The surface covered by the nanobody comprised one face of a helix, a neighboring strand and several loop residues of the target, a DUF1033 family protein from an unclassified Sporosarcina.

Target sequence: MYEVVYMKADFEPWWMFEEWREYSVTSKTFTDSQSMQEHLQQLIEEMLPQFDYYEHRKGCFHAFWSDSEKHYCEGCEGDSQIYHGIIVLFNDRPNLS

Starting nanobody: QVQLVESGGGLVQPGGSLRLSCAASRSISSIFEVGWYRQAPGKERESVASHYRSGHTKYADSVKGRFTISRDNAKNTVYLQMNSLKPEDTAVYYCTTRDLLGEDRSWGQGTQVTVSS

Structure prediction before any mutation:
């Protein structure tokens, strides 16, 4: 079972910190890789024009961000960068290539 | 694996223009991302421009408005048009590709661009 998770957090998705699912905004599941890949490509293409930067790691982690989107972190001596992340899972594990 | 060969580099005066080309060994029409990176002496390799299969592009802030990436699927070629060149654009420029599922990038061997009077 494939899952494509869209998340929003102040860390990149590839860290997968404990409780990372609390930052999930939407997710969708698929029984086959082709349907998952079609959804993933469409989601990325929708996000590409919305953000200044994009990074993609290990075939299953995607991060979109803009310098202008931060949240204040009182304990961090300033703002924390907000990342819009996509994680691709297979059987509840990162879909590593 | 895609084999990539860059050309079009050279010496140019500040304010000048160059057009880099990158020939690919197989069809680029289905490749998710094609792009250009550069590396100046003593610095890390950095992204310059990316062109996605959908037609969207991304540029480093330092080159935005001056550089244009394009792909010609019929010629299996990626271009980087570089205008208003500055000394800080001096670097080896690498053509690169990457597939949707996160395979490692394919890299060319690079072409030198030197901007100097």
């Amino acid at each position: 079972m494939y899952e494509v998770v869209y998340m929003k957090a102040d860390f990149e998705p590839w860290w997968m910190f404990e409780e990372w699912r609390e930052y999930s905004v939407t997710s969708k599941t698929f029984t086959d890789s082709q349907s998952m890949q079609e959804h993933l490509q469409q989601l990325i293409e929708e996000m590409l024009p919305q953000f200044d930067y994009y990074e993609h790691r290990k075939g299953c982690f995607h991060a979109f961000w803009s310098d202008s989107e931060k949240h204040y972190c009182e304990g961090c001596e300033g703002d924390s960068q907000i990342y819009h992340g996509i994680i691709v899972l297979f059987n509840d594990r990162p879909n590593l290539s | 694996q895609v084999q990539l060969v860059e050309s079009g580099g050279g010496l140019v005066q500040p304010g000048g223009s160059l057009r880099l080309s990158c020939a690919a060994s197989r069809s680029i029409s289905s490749i998710f991302e094609v792009g250009w990176y550069r590396q100046a002496p003593g610095k890390e390799r950095e992204s310059v421009a990316s062109h996605y299969r959908s037609g969207h592009t991304k540029y480093a802030d330092s080159v935005k408005g001056r550089f244009t990436i394009s792909r010609d699927n019929a010629k299996n070629t990626v271009y980087l048009q570089m205008n208003s060149l500055k000394p800080e654009d001096t670097a080896v420029y690498y053509c690169t590709t990457r597939d949707l599922l996160g395979e490692d990038r394919s890299w060319g061997q690079g072409t030198q661009v030197t901007v100097s009077s």

All structures and effects on binding were computed, and none was tested experimentally. Numbering runs sequentially along each chain, without an antibody scheme. Each step made substitutions in the reference, meaning the best binder up to that point.

## Step 1: F32W

F32W in CDR1 was predicted to weaken binding relative to the starting design. It enlarged an aromatic side chain, but neither design could be placed reliably on the target, so no contact explained the difference.

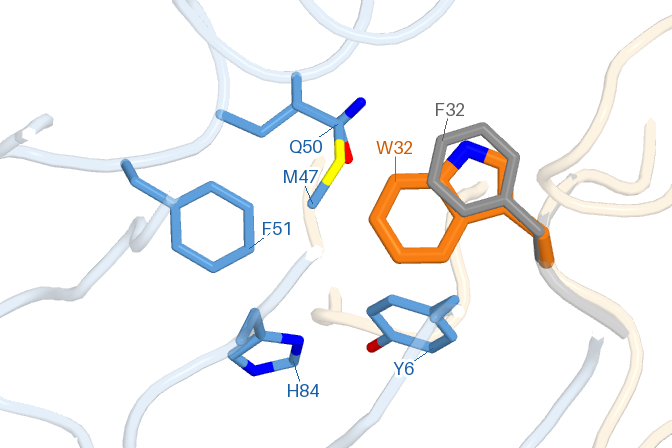
F32W near target Y6, M47 and F51, with the old binder overlaid on the new pose, the old side chain gray, the new one orange and target residues blue. Here and below, any dashes link polar atoms that lie close in one sampled model; the discussion ignores those that don't recur across predictions.

## Step 2: L101F

With L101F in CDR3, predicted binding was weaker. Exchanging a branched hydrophobic side chain for a ring left the binding mode uncertain.

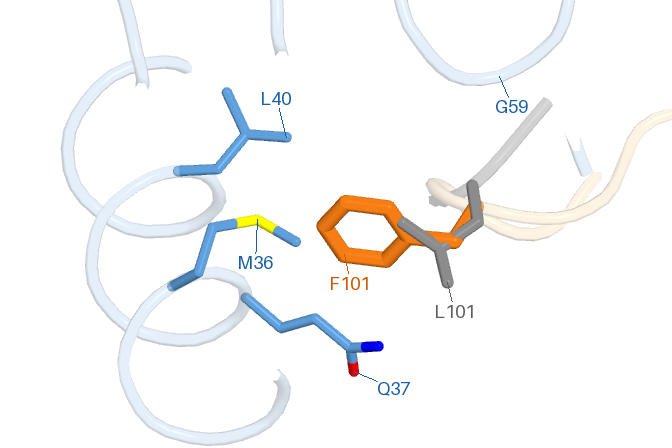
L101F with target M36, Q37, L40 and G59.

## Step 3: L100V+G102S

L100V+G102S was expected to give a weaker binder. The pair shortened one CDR3 side chain and replaced a flexible glycine, but it yielded no dependable pose, and the two effects could not be separated.

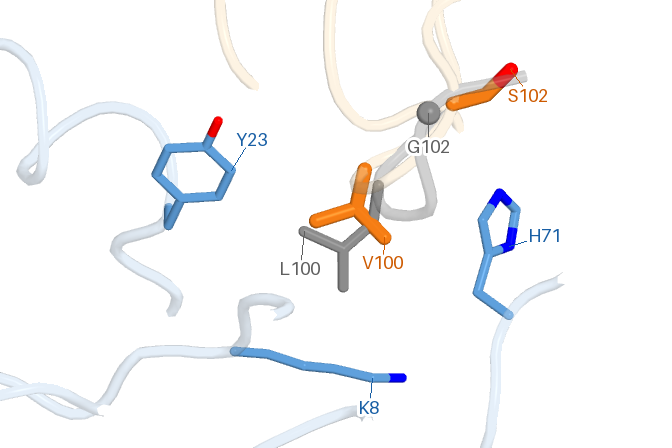
L100V+G102S near target K8, Y23 and H71, with the old binder overlaid on the new pose.

## Step 4: R53Q

R53Q in CDR2 was predicted to weaken binding. Glutamine removed a positive charge while remaining polar, but the nanobody's placement was still too doubtful to interpret.

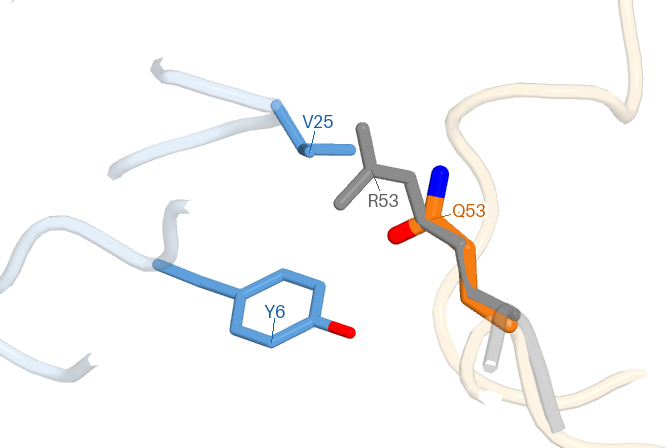
R53Q near target Y6 and V25, with the old binder superimposed on the new pose.

## Step 5: S54K+D99N

Predicted binding was weaker with S54K+D99N. Adding a lysine to CDR2 and neutralizing an aspartate in CDR3 made the binder more positive without settling its position. The starting design remained the reference.

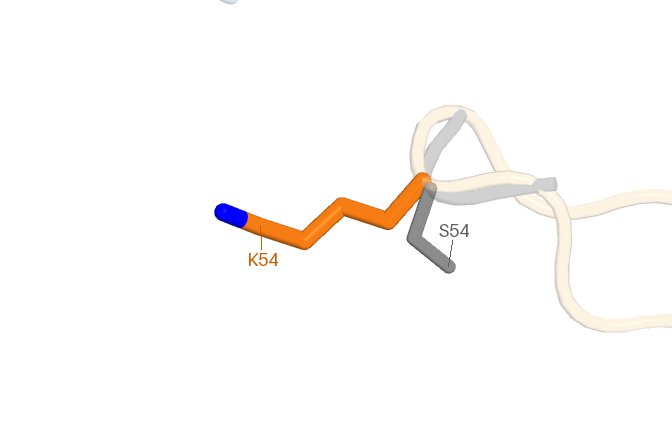
S54K, with the old binder overlaid on the new pose and no target residue near enough to draw.

## Step 6: R53Q+G102Q

R53Q+G102Q was predicted to strengthen binding, and both substitutions were carried forward. A credible pose emerged, in which binder Q53 hydrogen-bonded to Q41 on the target helix, while binder Q102 only grazed target H56, G59 and S97.

Since R53Q alone had been unfavorable, G102Q appeared to matter, either by itself or in combination. Its faint contacts did not explain why.

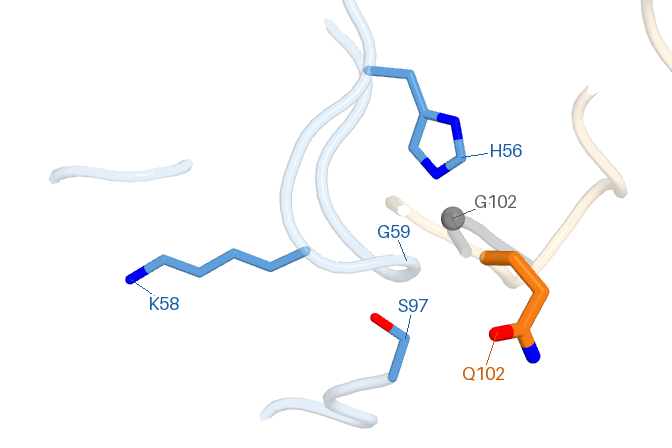
G102Q with target H56, K58, G59 and S97.

## Step 7: R98Q

R98Q in CDR3 made predicted binding much stronger and joined the reference. The arginine had rested against target H56 and hydrogen-bonded to its backbone. Glutamine kept the packing and bonded to the histidine's side chain instead. Binder E33 also gained a hydrogen bond to that histidine, and framework D61 came against target Y53, although binder L100 lost contact with target Q37.

The shorter, neutral amide may have let the binder's polar groups fit better around the histidine, so the benefit probably reached beyond the substituted residue.

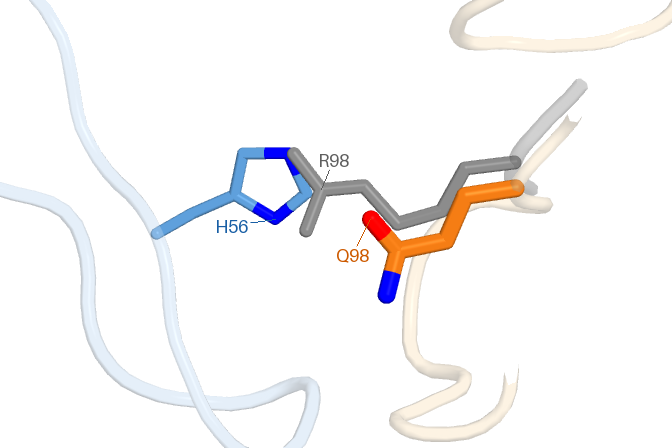
R98Q beside target H56.

## Step 8: L101F

L101F, tried on the new reference, was predicted to weaken binding. Leucine had contacted M36 and Q37 on the target helix. Phenylalanine kept both, reached target L40 and added a backbone hydrogen bond to target S97.

Those added contacts did not account for the loss. The rigid ring may have suited this position less well, consistent with step 2, and leucine stayed.

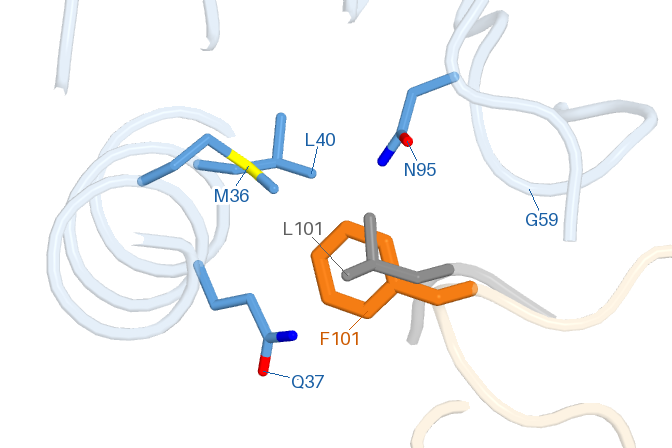
L101F among target M36, Q37, L40, G59 and N95.

## Step 9: Q98G

The Q98G variant was expected to be a much weaker binder. Glycine removed the side chain that had packed against and hydrogen-bonded to target H56, and the pose became unreliable. Both the missing contact and extra flexibility at the base of CDR3 could have contributed.

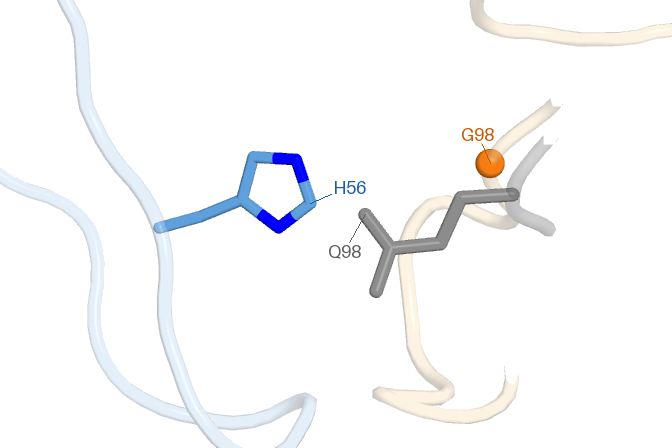
Q98G beside target H56.

## Step 10: Y52D

Y52D in CDR2 was predicted to weaken binding greatly. The tyrosine had lain against target L48 and Y54, bridging helix and strand, whereas the variant had no trustworthy placement. A short, charged side chain was probably a poor match for this largely hydrophobic patch, since it offers little surface and is costly to remove from water.

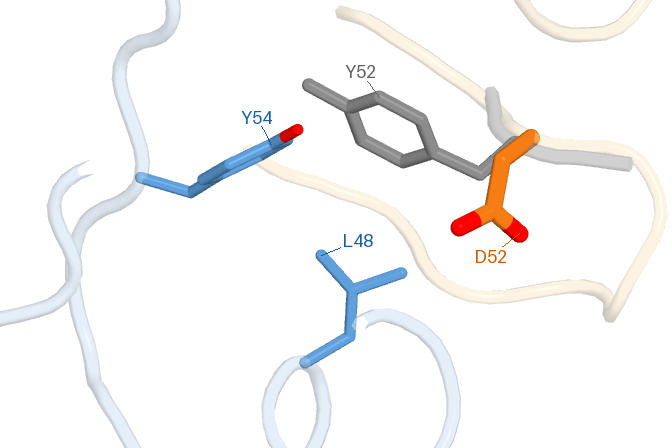
Y52D near target L48 and Y54, with the variant overlaid on the reference pose.

## Step 11: Y52W

Y52W gave weaker predicted binding. Tryptophan still covered target L48 and Y54, but the surrounding contacts shifted. Binder F32 left target Y54 and met target Q41 and E45, and binder S54 gained a backbone hydrogen bond to target E45. Meanwhile, binder E33 lost its bond to target H56, and binder K58 stopped packing against target D52.

The larger ring seemed to trade strand contacts for helix contacts. That cost less than aspartate had, but tyrosine was retained.

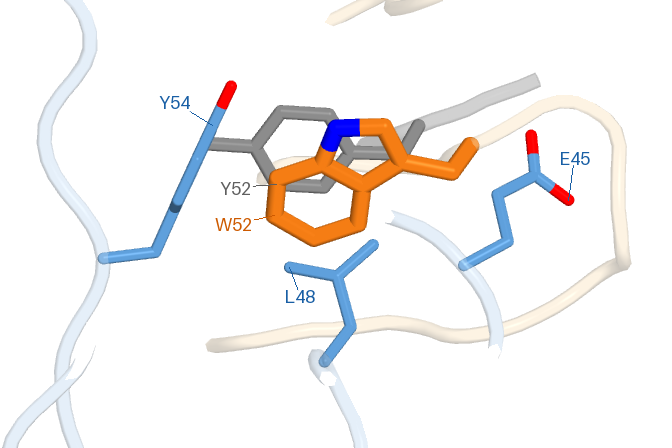
Y52W with target E45, L48 and Y54.

## Step 12: Y52F+L100Q

Predicted binding was far weaker with Y52F+L100Q. One substitution took the hydroxyl off the ring that met target L48 and Y54, and the other put a polar amide where leucine had touched target L40. No reliable pose remained. Because they came together, the result did not establish that the hydroxyl was needed.

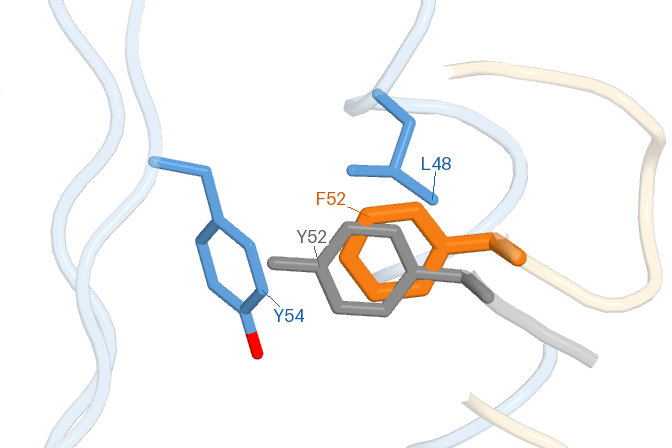
Y52F with target L48 and Y54.

## Step 13: L100N

L100N was predicted to weaken binding sharply. The reference leucine had made a hydrophobic contact with target L40, and with the polar asparagine the complex was no longer well defined. This suggested a need for a nonpolar side chain here, and made L100Q a plausible contributor to the previous loss.

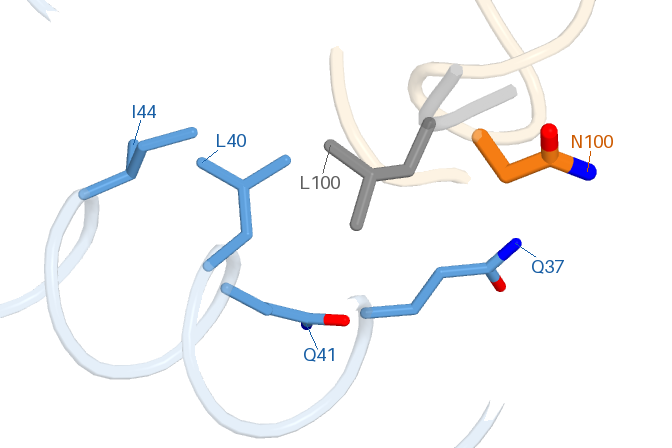
L100N with target Q37, L40, Q41 and I44.

## Step 14: Y52V+H56Q

Y52V+H56Q was expected to produce a much weaker binder. In the reference, these CDR2 rings both touched target L48, with binder Y52 also reaching target Y54 and binder H56 reaching target P49. The variant could not be positioned with confidence. Losing both rings may have uncovered the end of the helix, though each substitution's share was unknown.

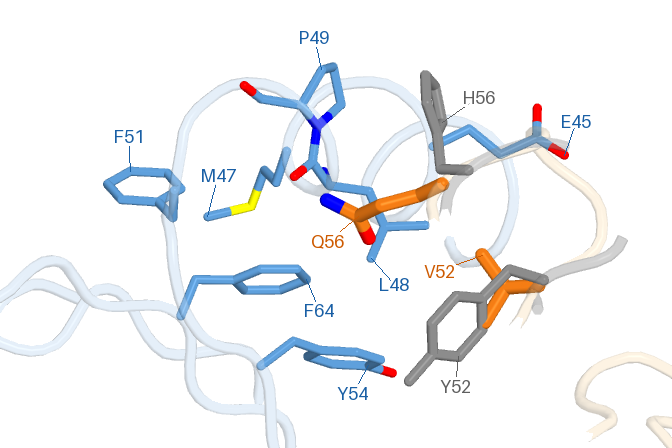
Y52V+H56Q near target L48, P49, F51 and Y54, with the variant overlaid on the reference pose.

## Step 15: Q102A

Q102A in CDR3 was predicted to strengthen binding and was kept. Glutamine had only brushed target G59 and S97, whereas alanine formed a hydrogen bond between its backbone and that of target G59. Binder E33 gained packing against target H56, while binder Q98 lost its hydrogen bond to that residue.

Trimming a little-used side chain may have let the two backbones meet. Small size alone was apparently insufficient, since earlier designs with glycine or serine here had lacked a clear pose, although they also differed elsewhere.

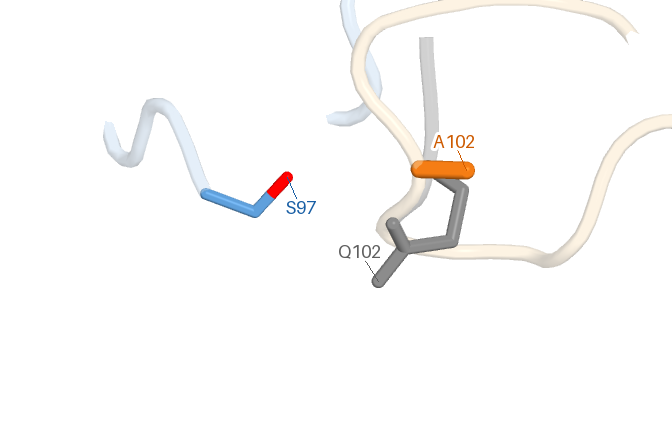
Q102A near target S97.

## Step 16: F32I

With F32I, predicted binding became much weaker. Phenylalanine had spanned target I44 on the helix and Y54 and H56 on the strand, and the isoleucine variant had no convincing pose. Isoleucine is also hydrophobic, so the ring's reach and flat shape probably mattered. Tryptophan's less certain result in step 1 hinted that a bigger ring was no improvement either.

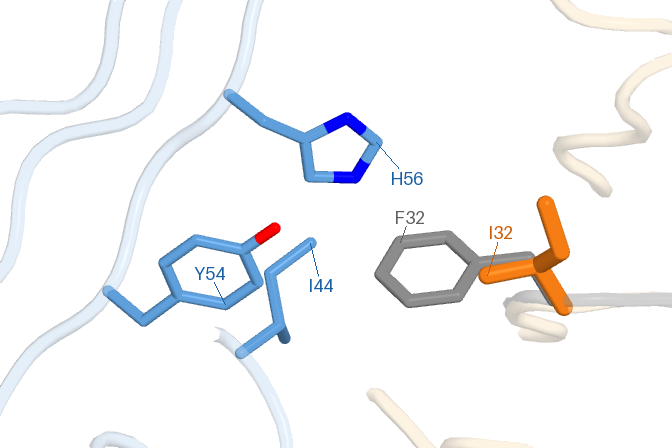
F32I near target I44, Y54 and H56, with the variant superimposed on the reference pose.

## Step 17: K58R

K58R in CDR2 was predicted to weaken binding substantially. Lysine had hydrogen-bonded to the backbone of target L48 and F51 and packed against target L48 and D52. Arginine kept those bonds and added one to the backbone of target D52, but its packing moved to target Y53 and Y54. Although binder L100 gained contact with target Q41, binder F32 and E33 both lost their hold on target H56.

Accommodating the broader guanidinium group may have shifted the binder away from that histidine, making a charge-conserving substitution costly.

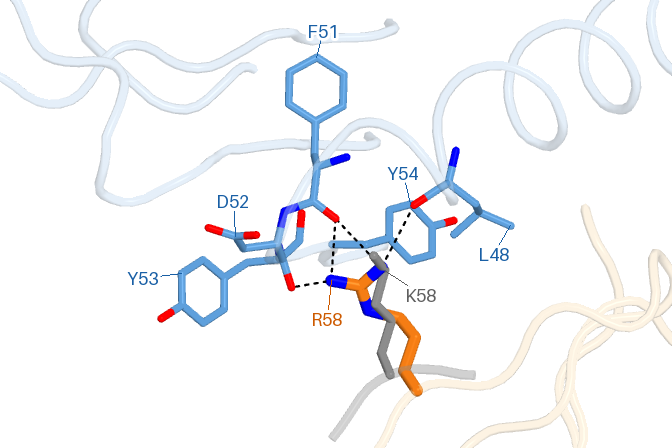
K58R with target L48, F51, D52, Y53 and Y54.

## Step 18: Y52E

The Y52E variant was expected to be a far weaker binder. The ring against target L48 and Y54 was gone, and the placement became uncertain. Glutamate's extra length over aspartate brought no rescue, supporting the inference that this patch disfavored a carboxylate.

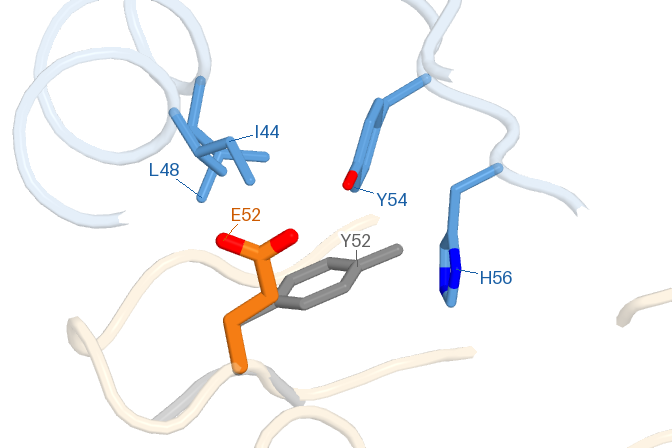
Y52E near target I44, L48, Y54 and H56, with the variant overlaid on the reference pose.

## The final design and what the predictions favored

The best design was the reference from step 15. It carried R53Q+R98Q+G102A relative to the start, with much stronger predicted binding and a confidently modeled interface.

Final sequence: QVQLVESGGGLVQPGGSLRLSCAASRSISSIFEVGWYRQAPGKERESVASHYQSGHTKYADSVKGRFTISRDNAKNTVYLQMNSLKPEDTAVYYCTTQDLLAEDRSWGQGTQVTVSS

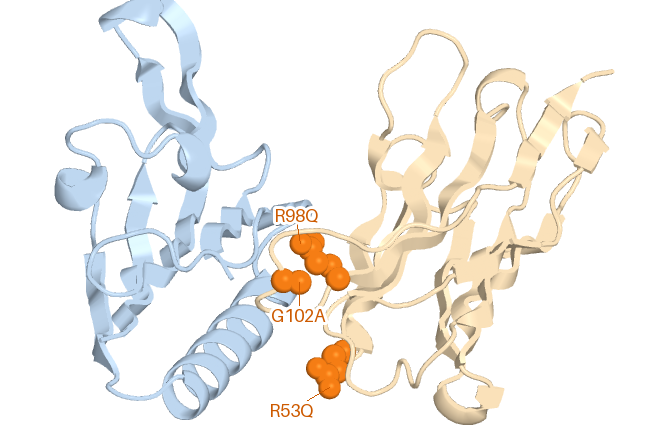
The final complex, with the target pale blue, the binder pale orange and side chains that differ from the start as orange spheres.

The predictions favored closely fitted hydrophobic coverage of the helix and strand. Aromatic binder residues F32 and Y52 shared target Y54 and reached target I44 and L48, respectively, while binder H56 covered target L48 and P49. Leucines suited binder position 100, against target L40, and position 101, against target M36 and Q37.

Around that core, the models favored specific polar partners: binder E33 and neutral Q98 at target H56, binder Q53 at target Q41, and binder K58 at the backbone of target L48 and F51. Alanine was preferred over glutamine at binder position 102, where the backbone bonded to target G59.

The predictions argued against acidic residues at binder position 52, asparagine at 100, glycine or arginine at 98, and isoleucine at 32. They also disfavored added bulk at 52, 58 and 101, even when it created new contacts, and at 52 and 58 that bulk came at the expense of contacts with target H56.